Binding a charged helical surface on Protein MIX23

The target site on Protein MIX23, from Neoptera, posed a problem of mixed chemistry. Its largely helical surface carried many arginines and lysines, interspersed with acidic groups and patches of leucine, isoleucine and valine. A binder had to cover the nonpolar patches while accommodating charges that are costly to strip of water. All structures and binding effects described here were computed, and none was measured.

Target sequence: MATTSVQCGDFLEFQDLLKKMRLIDDKIIYMLNTTIPTESFKGQVDPTAQCKDLFQQIESEHAHRERAITKCLNVTKEKVMHMKKLKDNGDESTTLLKNLRKEQNKLRLLQSELNIEEVVRKRTVQVYYERCRGFYKPPHMDT

The starting design was a 65-residue minibinder, with two helices joined by an acidic loop.

Starting sequence: VPPYYRYRLIRLLLDYIFRKILRKVYRVQKRIERRIDDDDDDDEVDELMEVVIELVIMLLRLALA

The predicted pose of the binder on its target:
């Protein structure tokens, strides 16, 4: 249950966790397309309340994923800074240079994960707006 | 012929394409990570693959605008 304390060790394990968390957005989009009525449903579902709940879930899931990525990015930045300092002080060991390269590549991959997260959020918000704009308008809906 | 059904079909197709592109981005990132673990000294290829990933992400961002 401690998925909010994700460790930034192996990038492939972290990527797999992100992929699982992003499937939640696919489920939200499915619910938007199937449970939010057009105009012909007769009160079996409160569409204003459901649209509000779905938007809160969109924001919560994005914030959770963004926090996980940012935490790992910051840990990786600190490791890169430390190894660069050792290199700048004259350490030319093959082990240091290979580890620095590995962490620099991890840093670039993590920055790409932030960029992917914004694209995933934008897609989900677009579907939300299309289906919910007649029922509920969130206070800070930027696209 | 009801045009809104064709409009919804187009949106389902766009969703499918979005998911396929994103899956390929993940696959390329996974390939980069495996190359780093192999201790191969081919940084230019890894950097080029990352540039391609960022271009694809930018194109997705523009398509969603």
């Amino acid at each position: 249950m401690a998925t909010t304390s994700v460790q930034c060790g192996d990038f492939l394990e972290f990527q797999d966790l992100l992929k699982k968390m992003r499937l939640i957005d696919d489920k939200i989009i499915y619910m938007l397309n199937t449970t939010i009525p057009t105009e012909s449903f007769k009160g079996q579902v409160d569409p204003t309340a459901q649209c509000k709940d779905l938007f809160q879930q969109i924001e919560s899931e994005h914030a959770h994923r963004e926090r996980a990525i940012t935490k790992c990015l910051n840990v990786t930045k600190e490791k890169v800074m430390h190894m660069k300092k050792l290199k700048d002080n004259g350490d030319e060991s093959t082990t240091l240079l290979k580890n620095l390269r590995k962490e620099q590549n991890k840093l670039r991959l993590l920055q790409s994960e932030l960029n992917i997260e914004e694209v995933v959020r934008k897609r989900t918000v677009q579907v939300y707006y299309e289906r919910c704009r007649g029922f509920y308008k969130p206070p800070h809906m930027d696209t | 012929v009801p045009p809104y059904y064709r409009y919804r079909l187009i949106r389902l197709l766009l969703d499918y394409i979005f998911r396929k592109i994103l899956r390929k981005v993940y696959r390329v990132q996974k390939r980069i990570e495996r190359r780093i673990d192999d201790d191969d000294d081919d940084d230019e290829v890894d950097e080029l693959m990352e540039v391609v990933i960022e271009l694809v992400i930018m194109l997705l961002r523009l398509a969603l605008a």

Each variant carried mutations in the binder and was compared with the baseline, the best design up to that point.

Variant 1. Arg11Ile replaced a first-helix arginine that formed a salt bridge with the target's Glu130. The mutation probably impaired binding severely, and it was not kept. No reliable bound arrangement emerged. Isoleucine is short, branched and uncharged, so the likely cause was the loss of a positive group able to reach the glutamate.

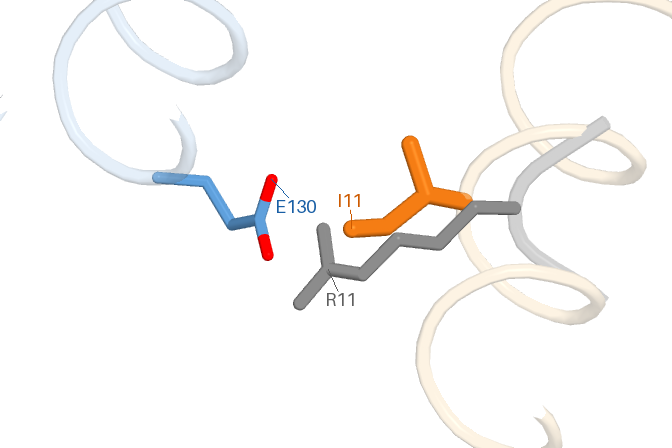
Arg11Ile beside the target's Glu130, with the old side chain in gray, the new one in orange and target residues in blue. Here and below, any dashes link polar atoms that lie close in one sampled model; only those that persist from model to model count as bonds in the text.

Variant 2. Ile10Arg changed a first-helix residue that had no lasting contact with the target. The variant was a keeper, predicted to bind far better, and became the baseline. Arg10 made no lasting contact either. Elsewhere, the binder's Gln29 settled against target Phe11 and its Arg61 against target Val119, while its Asp43 and Glu54 each lost a polar link. Arginine may have suited a solvent-facing position better, but the contacts did not explain so large a gain.

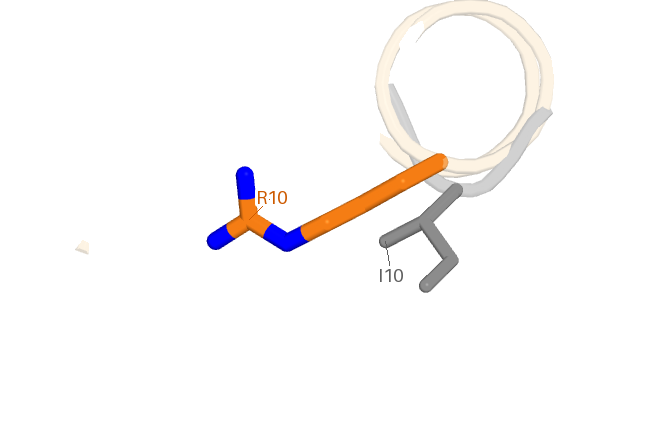
Ile10Arg, with no target residue near enough to be drawn.

Variant 3. Asp15Arg and Asp39Phe removed two salt bridges, one from the first helix to target Arg123 and one from the loop to target Lys98. The pair was annotated as strongly affinity-reducing in the prediction and was discarded. Arg15 formed a backbone hydrogen bond with Arg123, while Phe39 found no stable partner. Giving up two acids that faced basic residues was a plausible cause, although the blame could not be divided between them.

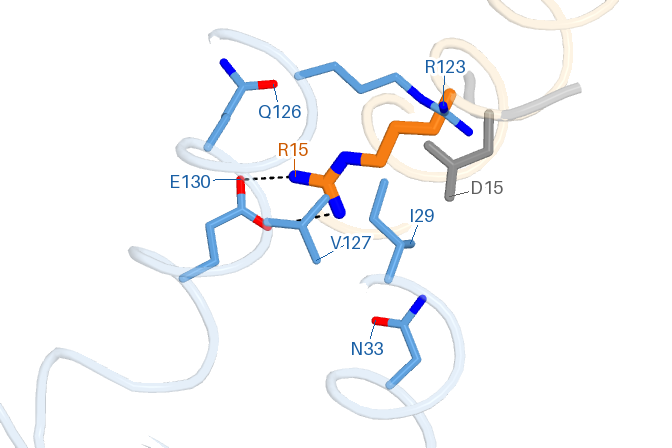
Asp15Arg among the target's Ile29, Asn33, Arg123, Gln126, Val127 and Glu130.

Variant 4. Phe18Lys replaced a first-helix ring that rested on the target's Val119, Val120 and Arg123. The predicted grip on the target loosened drastically, and the baseline stood. The complex could not be modelled with confidence. Lysine presumably brought a positive charge onto a nonpolar patch, next to an arginine that would repel it.

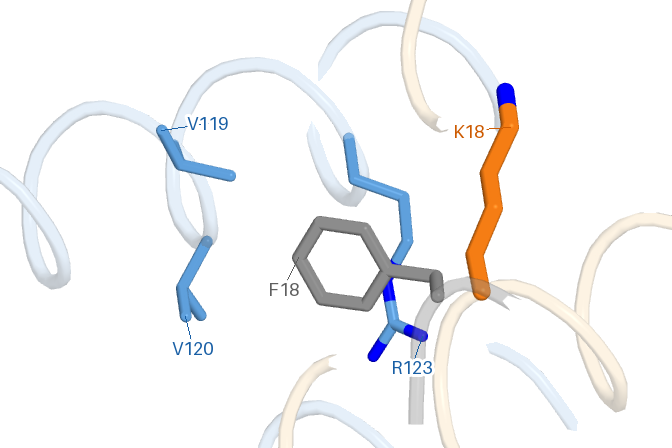
Phe18Lys at the target's Val119, Val120 and Arg123.

Variant 5. Phe18Tyr added a hydroxyl to the same ring over target Val119, Val120 and Arg123. This was predicted to render the binder far less potent at binding, and it was rejected. Tyr18 kept Val120 and Arg123 but lost Val119, and the binder shifted, costing its Val25, Tyr26 and Gln29 contacts farther along the helix. Together with the lysine result, this suggested a snug site with little tolerance for a polar tip.

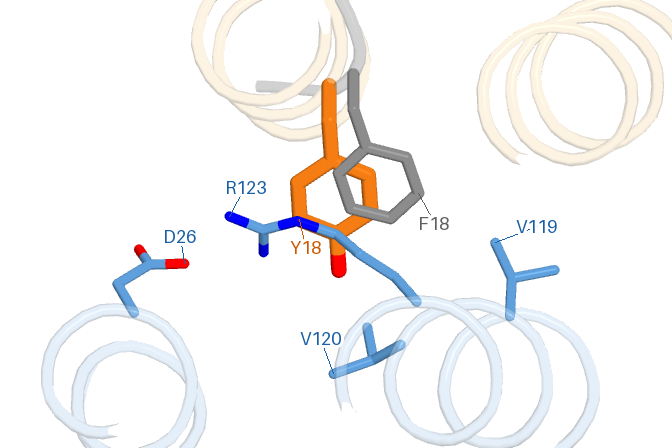
Phe18Tyr with the target's Asp26, Val119, Val120 and Arg123.

Variant 6. Arg11Lys changed the arginine that, in this baseline, both lay against target Val127 and paired with target Glu130. With lysine, the binder was expected to bind less avidly, so arginine stayed. Lys11 preserved the salt bridge but not the Val127 contact, and the binder's Phe18 slipped off target Val120. Charge apparently did only part of the job, with arginine's longer reach and flat guanidinium group supplying useful packing.

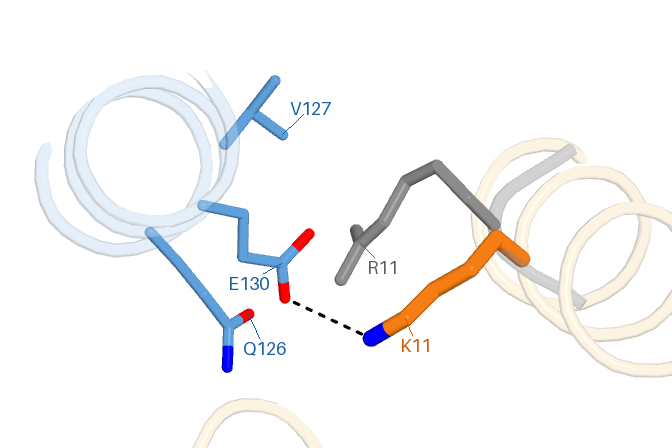
Arg11Lys near the target's Gln126, Val127 and Glu130.

Variant 7. Glu33Thr and Ile36Gln altered the end of the first helix. Glu33 had lain against target Phe11 and Leu12, near the like-charged Asp10, and Ile36 against target Lys102 and Asn105. The pair probably made little difference to binding and was not adopted. Thr33 kept both nonpolar contacts and hydrogen-bonded to target Gln15, while Gln36 retained only Asn105. The binder's Lys30 gained a salt bridge with target Asp16, but its Tyr26 lost target Gln15 and Arg22. Gains and losses may have cancelled.

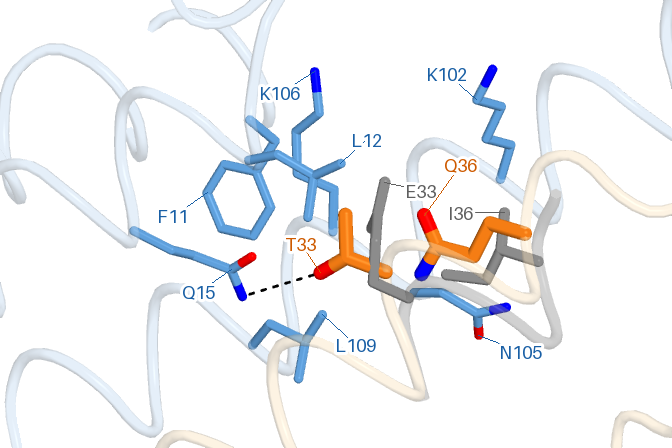
Glu33Thr and Ile36Gln with the target's Phe11, Leu12, Gln15, Lys102, Asn105, Lys106 and Leu109.

Variant 8. Leu64Phe enlarged a residue at the end of the second helix that touched target Val119, Lys122 and Arg123 and made a backbone hydrogen bond with target Gln126. The variant was dropped, with much worse predicted binding. Phe64 touched only Arg123, and the binder's distant Gln29 lost hydrogen bonds to target Ser112 and Glu113. The rigid ring may have fitted poorly and disturbed how the helices sat on the target.

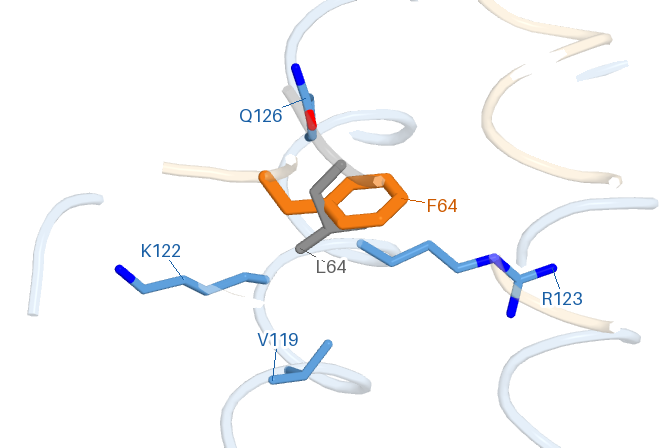
Leu64Phe beside the target's Val119, Lys122, Arg123 and Gln126.

Variant 9. Asp15Glu lengthened the acid that paired with target Arg123. Its predicted effect was roughly affinity-neutral, and aspartate was retained. Glu15 held the salt bridge and also touched target Ile29, while the binder's Asp43 paired with target Arg101. The position seemed to accept either length of acid, and the added contacts brought no evident benefit.

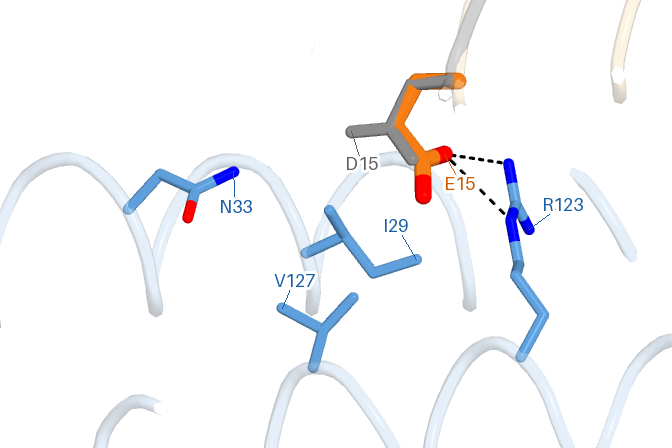
Asp15Glu with the target's Ile29, Asn33, Arg123 and Val127.

Variant 10. Arg19Val removed a first-helix positive charge that sat close to the target's positive Arg123. The modelled grip loosened, and the mutation was set aside. Val19 only grazed Arg123, and despite new polar links from the second helix, the binder's Tyr26 lost target Gln15 and its Gln29 lost target Phe11. Removing a repulsion was evidently not enough, perhaps because valine offered no polar interaction in return and is a poor helix former.

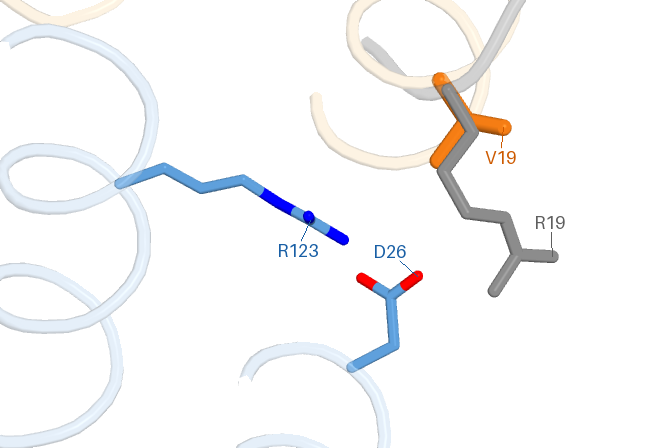
Arg19Val near the target's Asp26 and Arg123.

Variant 11. Asp41Glu extended a loop residue that formed a salt bridge with target Arg101. The binder was predicted to remain about equally potent at binding, and the baseline was unchanged. Glu41 lay against Arg101 without the salt bridge. With several other acids nearby, this particular pairing was probably dispensable.

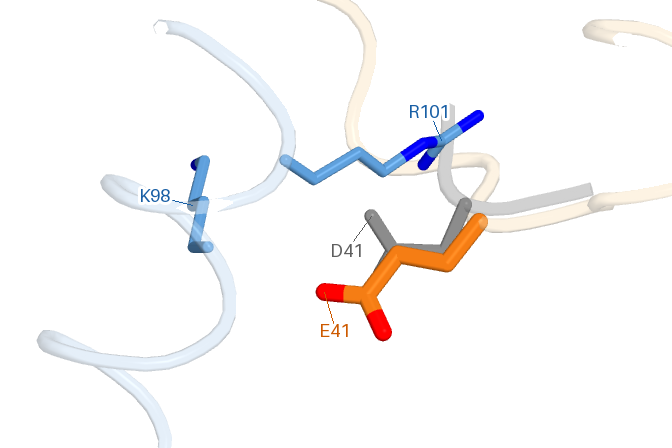
Asp41Glu beside the target's Lys98 and Arg101.

Variant 12. Asp46Glu made the same extension early in the second helix, where the aspartate also paired with target Arg101. The binder was expected to bind less avidly, and the mutation was not kept. Glu46 preserved the bridge and polar links appeared elsewhere, but the binder's Gln29 lost its hydrogen bonds to target Ser112 and Glu113, and its Ile57 left Ser112. A helix may absorb extra side-chain length less easily than a loop, passing the strain to the middle of the interface.

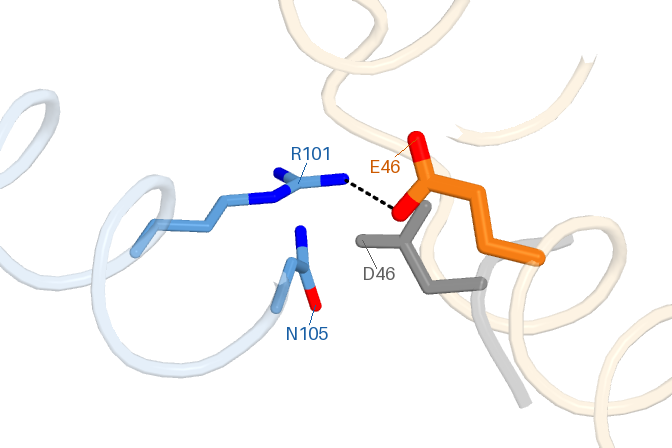
Asp46Glu with the target's Arg101 and Asn105.

Variant 13. Arg11Lys was combined with Tyr26Phe, also in the first helix. Arg11 had engaged target Val127 and Glu130. Tyr26 had rested on target Gln15 and Lys19, with a backbone hydrogen bond to Gln15 and another hydrogen bond to target Arg22. The pair probably impaired binding greatly and was discarded. No dependable complex was obtained. Since Arg11Lys alone had done less harm, losing the tyrosine hydroxyl likely added to the damage, though Tyr26Phe was never tested by itself.

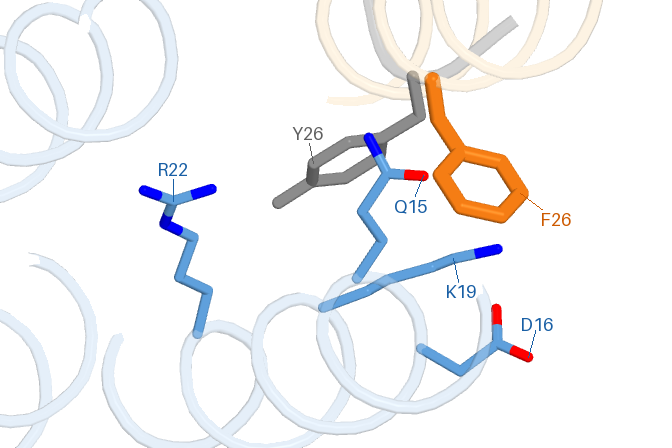
Tyr26Phe among the target's Gln15, Asp16, Lys19 and Arg22.

Variant 14. Glu33Asp shortened the acid that lay on target Phe11 and Leu12, close to target Asp10. This variant was dropped, being predicted to bind worse. Asp33 kept the same neighbours, including the like charge, while the binder's Gln29 lost target Ser112 and its Arg61 lost target Val119. The shorter chain may have held its charge too near the nonpolar patch, and aspartate also stabilizes helices less well than glutamate.

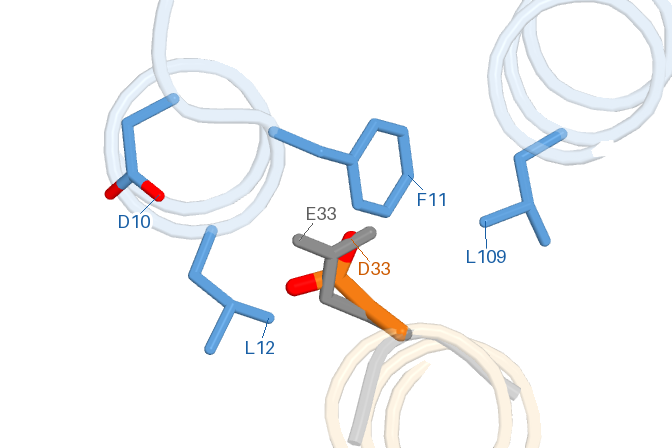
Glu33Asp with the target's Asp10, Phe11, Leu12 and Leu109.

Variant 15. Asp15Tyr put an aromatic ring in place of the acid paired with target Arg123. The prediction marked it as strongly affinity-reducing, and it was rejected. The binder had no trustworthy placement on the target. With glutamate tolerated here, and both variants lacking the acid faring badly, a negative charge appeared to be needed, although tyrosine's bulk may also have mattered.

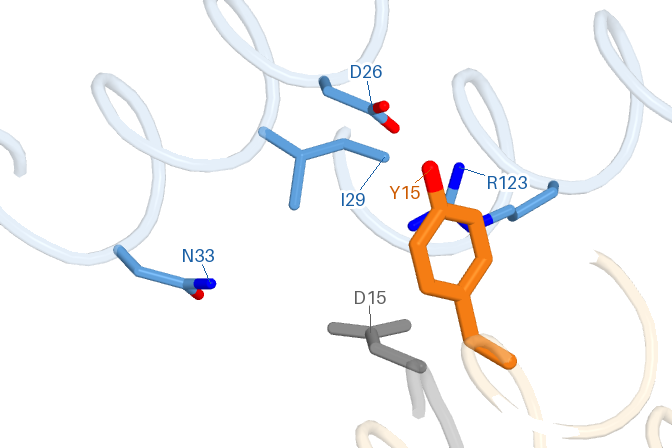
Asp15Tyr, laid onto the earlier design's pose, with the target's Asp26, Ile29, Asn33 and Arg123.

Variant 16. Tyr5Ser and Arg19His changed two first-helix residues: Tyr5 had no persistent target contact, and Arg19 sat near the like-charged target Arg123. The predicted grip tightened, and this variant became the baseline. Ser5 remained out of contact, while His19 hydrogen-bonded to target Asp26. The binder's Glu33 gained target Gln15 and Leu109, though its Tyr26 lost Gln15 and Arg22. Histidine, like valine, may have eased the repulsion while also supplying a polar partner, but neither mutation could be credited alone.

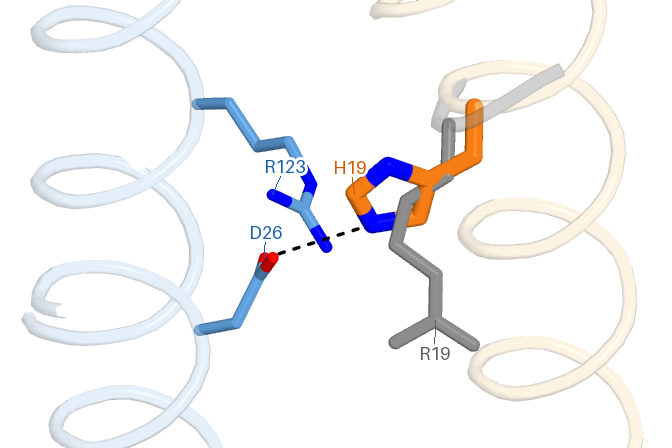
Arg19His near the target's Asp26 and Arg123.

Variant 17. Leu64Arg replaced the leucine that touched target Val119, Lys122 and Arg123 and made a backbone hydrogen bond with target Gln126. It was predicted to render the binder more potent at binding and was carried into the baseline. Arg64 itself had no enduring target contact. The binder shifted, and its Tyr26 regained target Gln15 and Arg22, although its Phe18 lost target Val120. Unlike a phenylalanine ring, flexible arginine could perhaps turn toward solvent and let the rest of the binder settle more favorably.

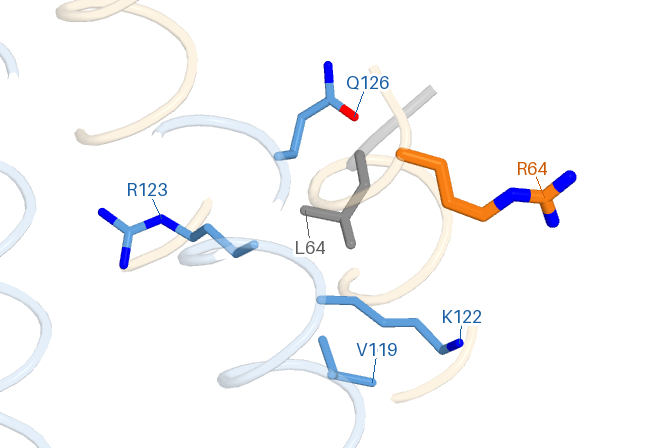
Leu64Arg with the target's Val119, Lys122, Arg123 and Gln126.

Variant 18. Met49Ile changed a second-helix residue lying against target Arg108 and Leu109. With isoleucine, the binder was expected to bind far less avidly, so methionine stayed. Ile49 kept both contacts and added target Asn105, but the binder moved, separating its Tyr7 from target Arg131 and its Arg11 from target Val127. A stiff, branched side chain may have levered the far end of the binder out of place, where pliable methionine had fitted easily.

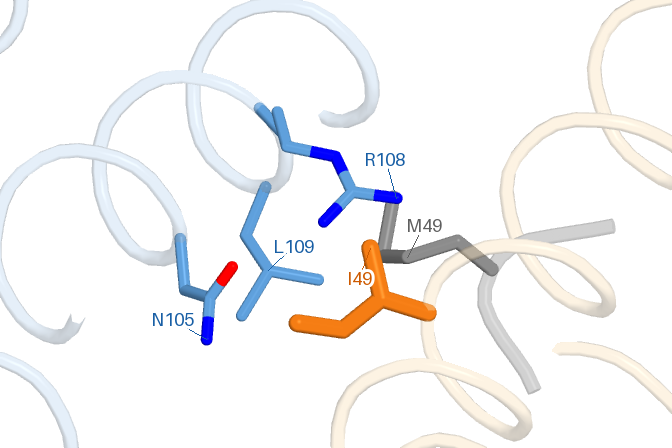
Met49Ile at the target's Asn105, Arg108 and Leu109.

Variant 19. Glu33Gln neutralized the glutamate that lay near target Asp10 and against target Phe11, Leu12 and Leu109. It probably made no appreciable difference to binding and was not adopted. Gln33 kept Phe11 and Leu12 but lost Leu109, and the binder's Val45 left target Asn105. Either the repulsion had been mild or its relief was offset by lost packing.

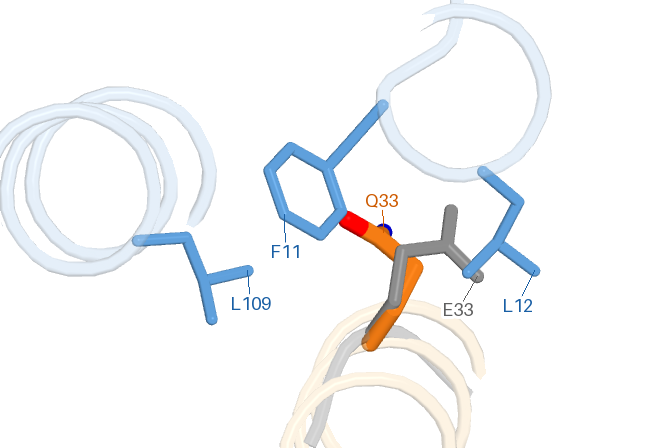
Glu33Gln with the target's Phe11, Leu12 and Leu109.

The best design was variant 17, carrying Tyr5Ser, Ile10Arg, Arg19His and Leu64Arg. It was predicted to bind far better than the starting design, and its interface was modelled with confidence.

Final sequence: VPPYSRYRLRRLLLDYIFHKILRKVYRVQKRIERRIDDDDDDDEVDELMEVVIELVIMLLRLARA

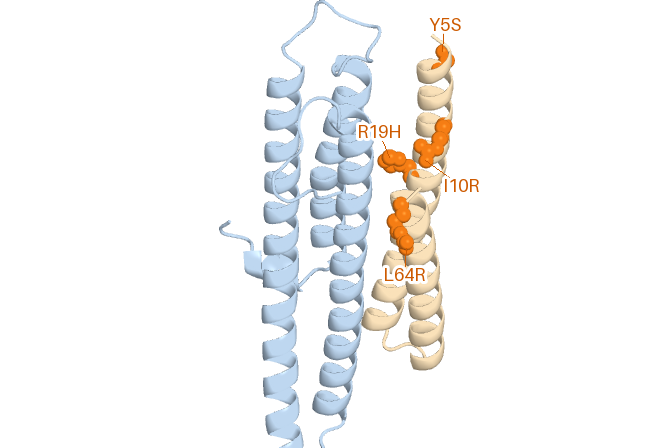
The whole final complex, with the target in pale blue, the binder in pale orange and the side chains that differ from the start as orange spheres.

The predictions favored three anchors on the binder's first helix: arginine at 11 for target Glu130 and Val127, an acid at 15 for target Arg123, and phenylalanine at 18 over target Val119 and Arg123. Farther along, the binder's Tyr26 met target Gln15, Lys19 and Arg22, and its hydroxyl seemed worth keeping. The binder's Gln29 was never mutated, but it lost contacts in several poorer variants. Position 33 needed to cover target Phe11 and Leu12, and it did not require a charge.

On the second helix, the predictions favored flexible methionine at 49 against target Arg108 and Leu109, and the shorter acid at 46, facing the target's basic stretch. They also favored arginines at 10 and 64, both out of contact, and histidine at 19 toward target Asp26, tested only alongside serine at 5. They argued against polar groups at 18, loss of the charges at 11 and 15, valine at 19 or isoleucine at 49, aspartate at 33, and a phenylalanine ring at 64.